Client: What chemical problem does this site on the cellulose biosynthesis protein from Enterobacterales pose?

Consultant: It mixes nonpolar side chains with charged residues and glycine-containing loops. A binder has to cover the greasy parts while giving polar groups new partners for the water they lose. All the structures and binding outcomes here come from computation, and none from measurement.

Client: The target sequence is: MNKYDSDILQLPFESGWQDLTQLLFSQILNDNDAQTAQEKLRNIGKDIALRYPLPDGENIKSFESHINHVLTLFKWGFVTISPARSELLLVHCAWPHFTQHQDDAQWRLASAGVLEGLYEAWLTHQGGNIEMQVHGQSTDAKDVFIFRYAHNTLVE

The starting minibinder, 87 residues long, is: MKRKYKSPEEAVEAYLEAEDGSFPLINLKGFKKEATEFLSILVERLKEIAGDDEEEREEYASYVEFYGYRFGLDPEEVEEFLEELLS

Modelled complex:
């Protein structure tokens, strides 16, 4: 550990920020009904998108690249975006998670809500109609989220 | 609001110039009144490209549906374009 003492001291606030965020997420989920919690979490994501607007993308590849630049700065992993049946499929990989915390399900649920709002706001800013929405799908992987960007009548 | 393309024809050309495996995220800001013109031209061109290839027409139908909804058409309007593409 002595060789890395200065490196450890340079990162202490990142560790604290993850714990604080997890506790805030849990409070939102515990203090609200599910619909209200989801709305609050999606609004947080939309506000992040407002603070970090993306350049106009000409295609999925450039849009994906712009997103991944921001995600890299945040250390939030990366996304792969591909067309699917009448929608875009967004696969978000390497999302941070805690190995030592018992609240992994609440962390994933709240994180998914924030990411839904983030991606939806970014896509709407690129010219999408407001009826196009981002909604998550179930997955077994702890550090992967799958989202669908589609018309609200096609997501159930 | 700035228009990214000067006309619906220019927007269709941008879509058709996309490489295989690259799906254009056409941004028609300022164009929403012309969405049906864009889709009419796109469907015509995609039918020419696919010819009688029913599988390719089905793939194109899913993209036409995506753009129709992205530009704010209602389901009945979108279905009309899908029926034309698949006919």

How do they meet?

Consultant: A binder loop pairs its backbone with the target's, F23 with I60 and L25 with E58. The binder's third helix supplies another contact surface, where F66 nestles among the target's S86, E87, L88, M132 and Y149. Mutations always refer to the binder, and each variant is compared with the best design so far.

Client: What does E58R do?

Consultant: It is predicted to be neutral. The binder's E58, in the third helix, has no lasting contact with the target, and neither does arginine, which probably explains why charge reversal is tolerated. Binder G21 gains a backbone hydrogen bond with target K61, without evident benefit. The starting design stays.

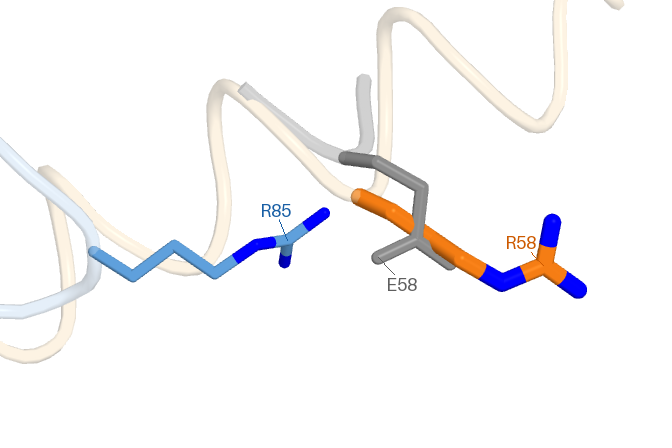
The binder's E58R is shown near target R85, with the old side chain gray, the new one orange and target residues blue. Each close-up shows one of several predicted models, with close polar atoms joined by dashes; a bond that most other predictions lack is treated as absent in the text.

Client: And L25A, E58D and E65K together?

Consultant: Predicted binding is much weaker, with no reliable placement of the binder. L25 normally rests against target N59 and F63, while E65, in the third helix, hydrogen-bonds to target S86. Shortening the leucine or reversing that charge could each hurt, but the three mutations cannot be separated here.

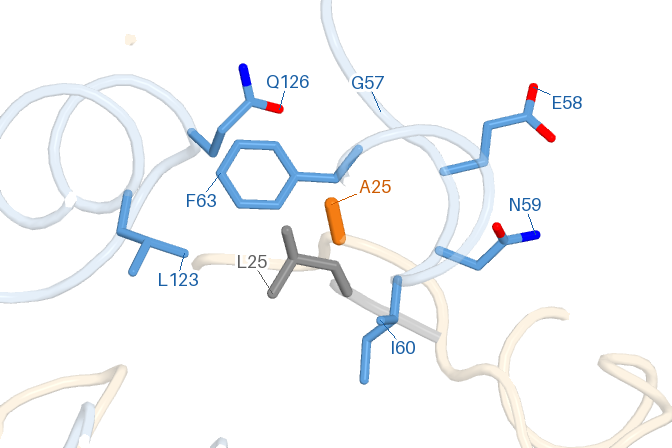
L25A is shown with the variant overlaid on the earlier pose, near target E58, N59, I60 and F63.

Client: How about E65N alone?

Consultant: It is predicted to be strongly deleterious, and the binding pose becomes uncertain. Asparagine can form hydrogen bonds, but it is shorter than glutamate and uncharged. I infer that the contact with target S86 needs glutamate's reach, its negative charge, or both.

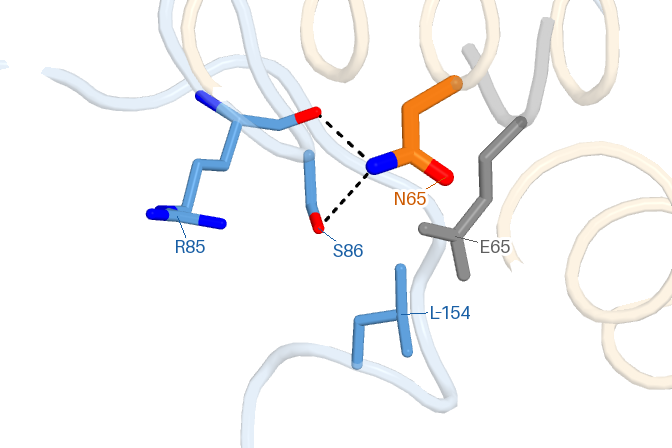
E65N is shown with target R85, S86 and L154.

Client: What happens with S62M, E65K and F71W?

Consultant: Predicted binding is weaker, again without a dependable pose. All three lie in the third helix, where S62 touches target R85 and F71 only grazes target N129. Given the asparagine result, losing E65 is a reasonable suspect, although either larger neighbor could contribute. The starting design remains the best so far.

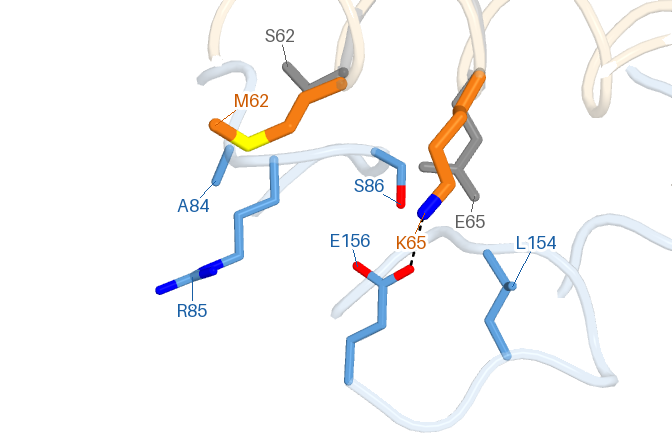
S62M and E65K are shown near target R85, S86 and L154.

Client: What about K2R, S22N and S62H?

Consultant: Predicted binding is much stronger, and this becomes the best design so far. In the binder loop, S22 only brushed target N59. Asparagine lies against N59 and K61 and hydrogen-bonds to the backbone of I60 and K61, a job that suits an amide able to both donate and accept.

H62 keeps the contact with target R85, position 2 has no steady partner before or after, and binder N27 picks up target G127. N22 is the likeliest contributor, but this variant does not isolate it.

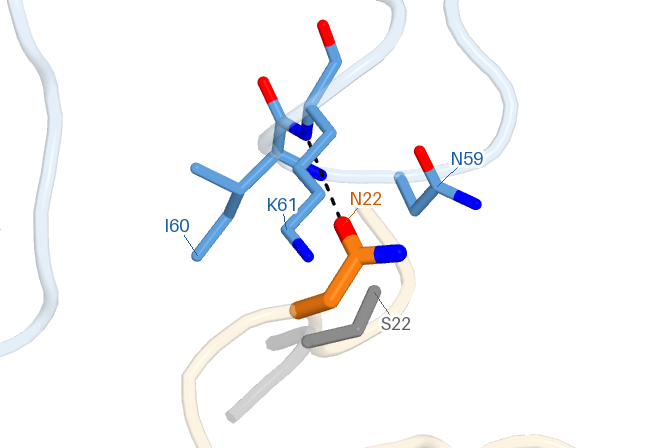
S22N is shown with target N59, I60 and K61.

Client: What does L25E do to that design?

Consultant: The mutation is predicted to be highly deleterious, leaving no trustworthy pose. Leucine covers target N59 and F63 while its backbone pairs with target E58. Glutamate would put a charge against an aromatic ring and near acidic target residues, which is probably costly.

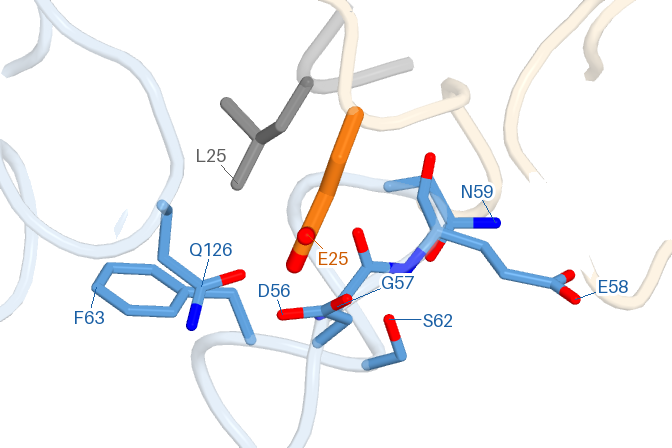
L25E is shown with the variant overlaid on the earlier pose, near target D56, E58, N59 and F63.

Client: And F66R?

Consultant: Here too predicted binding is far weaker, and the binder has no well-defined position. The phenylalanine ring sits against target L88, M132 and Y149, as well as S86 and E87. Arginine might seem a partner for E87, but these largely nonpolar surroundings apparently suit a ring better than a charge.

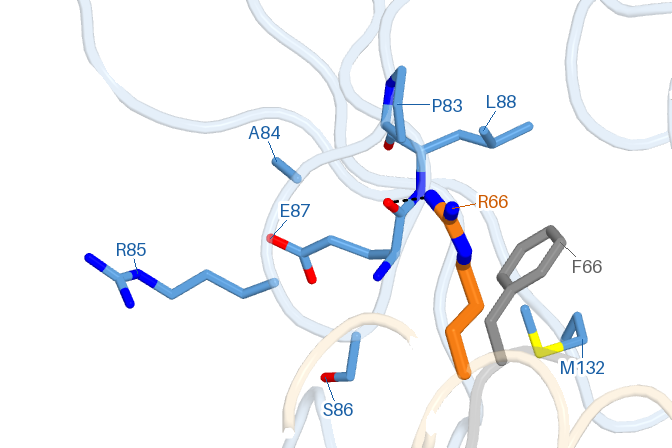
F66R is shown with target S86, E87, L88 and M132.

Client: How do P24E, R70D and F71Q fare?

Consultant: The combination is predicted to be strongly deleterious, and no convincing pose emerges. R70 runs along the target's Q126 to N129 loop, making hydrogen bonds that involve the target backbone, and aspartate is probably too short to cover that stretch. P24 skims target E58 and N59, and F71 skims N129, but replacing them could disturb the binder's own shape. The blame cannot be assigned to one mutation.

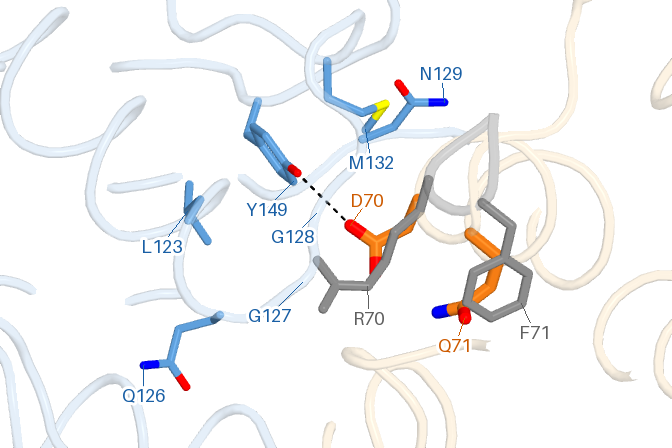
R70D and F71Q are shown near target Q126, G127, G128, N129 and Y149.

Client: What about G72D, just after the third helix?

Consultant: Predicted binding is much weaker. Glycine hardly reaches target N129, whereas aspartate touches it and forms a hydrogen bond. Binder K29 and Y69 also gain contacts with N129, and L25 with target I60, so the contacts do not explain the loss. Possibly this turn needs a backbone shape that glycine adopts more easily. The design carrying K2R, S22N and S62H stays.

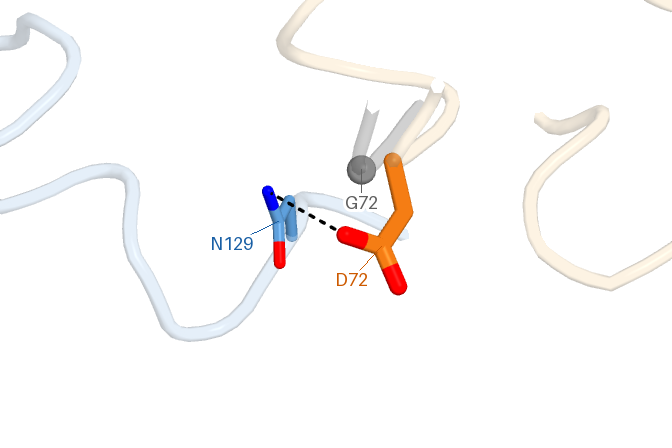
G72D is shown with target N129.

Client: What is the outcome for F23L?

Consultant: It is predicted to be highly beneficial, so it joins the best design so far. Leucine keeps the backbone hydrogen bond with target I60 and the nonpolar contacts with I60 and P83. The differences appear elsewhere: binder L25 reaches I60, K29 hydrogen-bonds to the backbone of target T124, and R70 meets target G127. My inference is that the smaller side chain still fills its place while letting the binder settle more closely.

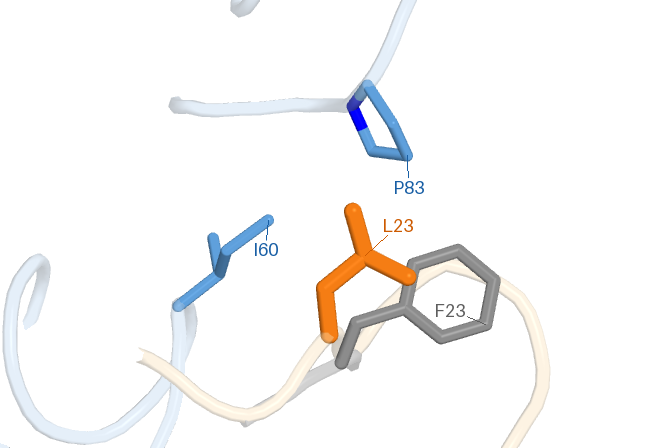
F23L is shown with target I60 and P83.

Client: And N22S, returning to the original serine?

Consultant: Predicted binding becomes much weaker. Serine still touches target N59, but loses the contact with K61 and the hydrogen bonds to the I60 and K61 backbone. Binder K29 also loses its bond to T124. Gains elsewhere, including a salt bridge from binder R2 to target D56, do not compensate. This single mutation shows that N22 matters in the predictions, probably because its amide reaches backbone groups that serine cannot.

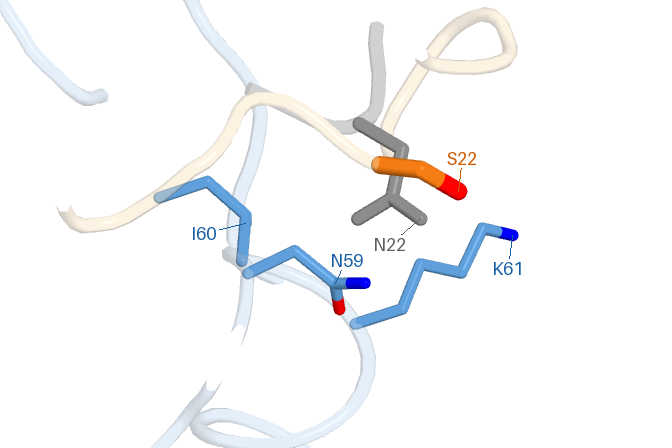
N22S is shown with target N59, I60 and K61.

Client: What comes of R2P, N22G and L23A?

Consultant: Together they are predicted to be severely deleterious. The pose shifts, G22 has none of asparagine's hydrogen bonds, and A23 loses the backbone pairing, only grazing target I60, P83 and L88. P2 gives up a faint contact with target D56.

Binder L25 also lets go of target E58, N59 and I60, while binder I26 moves against N59 and F63. The loop seems to slip once its side chains are trimmed, though the individual effects are unresolved.

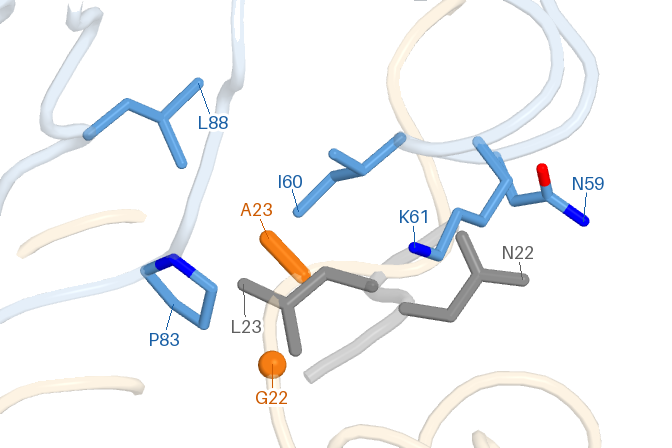
L23A and N22G are shown with target N59, I60, K61, P83 and L88.

Client: How about L23I, L25F and Y69Q?

Consultant: Predicted binding is far weaker, although both loop positions keep their backbone pairing. I23 touches target I60 but no longer P83. F25 trades target N59 for L88, and Q69, in the third helix, retains tyrosine's contact with target H151. Binder K29 and R70 lose their hold around target T124 and G127, despite new contacts for K29 and H62. Shape may matter as much as nonpolar character in the loop, but no single mutation is isolated.

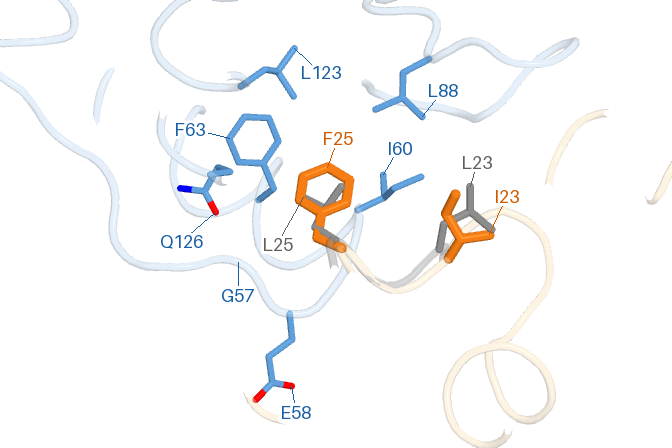
L25F and L23I are shown with target E58, I60, F63 and L88.

Client: What does R70W do?

Consultant: Predicted binding is stronger, and the mutation is carried forward. Tryptophan gives up arginine's hydrogen bond to the backbone of target Q126, but keeps the backbone pairing with N129 and lies across Q126, G127, G128 and Y149. Binder N27 also gains contact with Q126. Glycines leave the target backbone exposed, so a broad, flat ring plausibly covers this surface better.

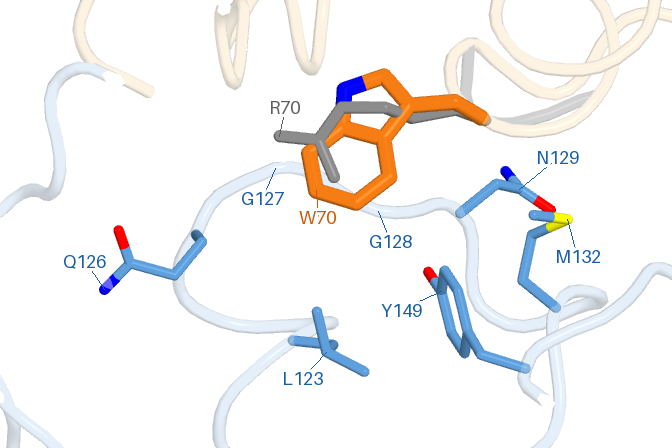
R70W is shown with target Q126, G127, G128, N129 and Y149.

Client: And L25N?

Consultant: It is predicted to be deleterious. Asparagine keeps the backbone pairing with target E58 and adds hydrogen bonds to the backbone of G57 and Q126, but abandons N59, I60 and F63. Binder N27 and K29 lose contacts too, while H62 gains a bond to target S86. The new polar bonds apparently cannot replace the nonpolar cover, so leucine stays.

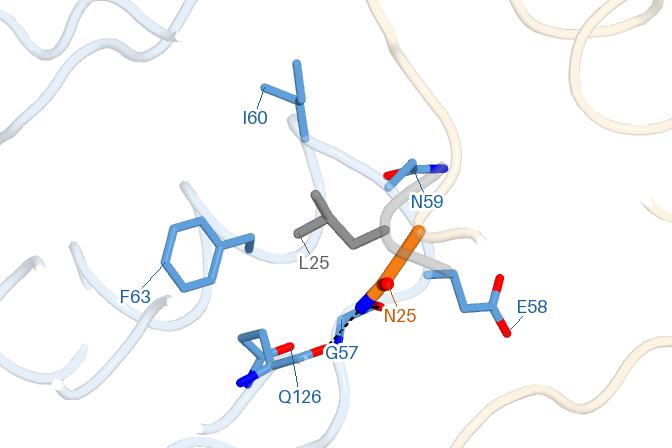
L25N is shown with target G57, E58, N59, I60, F63 and Q126.

Client: Which design is best overall?

Consultant: The one carrying K2R, S22N, F23L, S62H and R70W. Its predicted binding is much stronger than the starting design's, and its modelled interface is confident, including a salt bridge from binder E19 to target K61.

Its sequence is: MRRKYKSPEEAVEAYLEAEDGNLPLINLKGFKKEATEFLSILVERLKEIAGDDEEEREEYAHYVEFYGYWFGLDPEEVEEFLEELLS

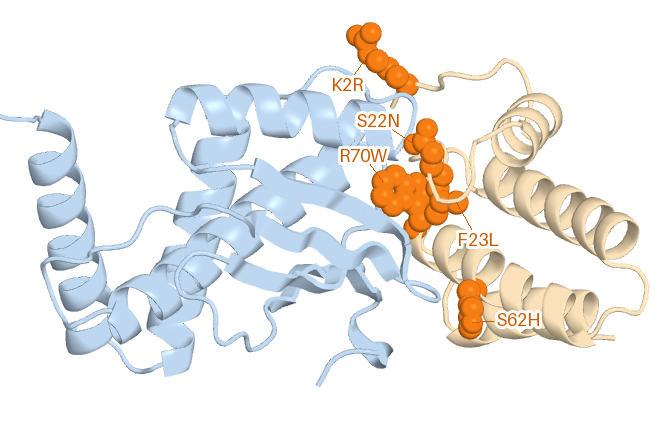
The whole final complex is shown with the target pale blue, the binder pale orange and side chains that differ from the start as orange spheres.

Client: So what does this target want from a binder?

Consultant: The predictions favor a loop that pairs with the backbone of target E58 to K61, with asparagine at binder position 22 for hydrogen bonds and leucines at 23 and 25 to cover target I60, P83 and F63. On the helix, they favor glutamate at 65 for target S86, phenylalanine at 66 against L88, M132 and Y149, and tryptophan at 70 across the Q126 to G128 loop. The separate value of R2 and H62 is unknown.

They argue against shortening the side chain at 22, putting polar groups at 25, placing a positive charge at 66, giving up E65, or replacing G72 with aspartate. Added hydrogen bonds alone do not ensure stronger predicted binding, particularly when they cost nonpolar contact.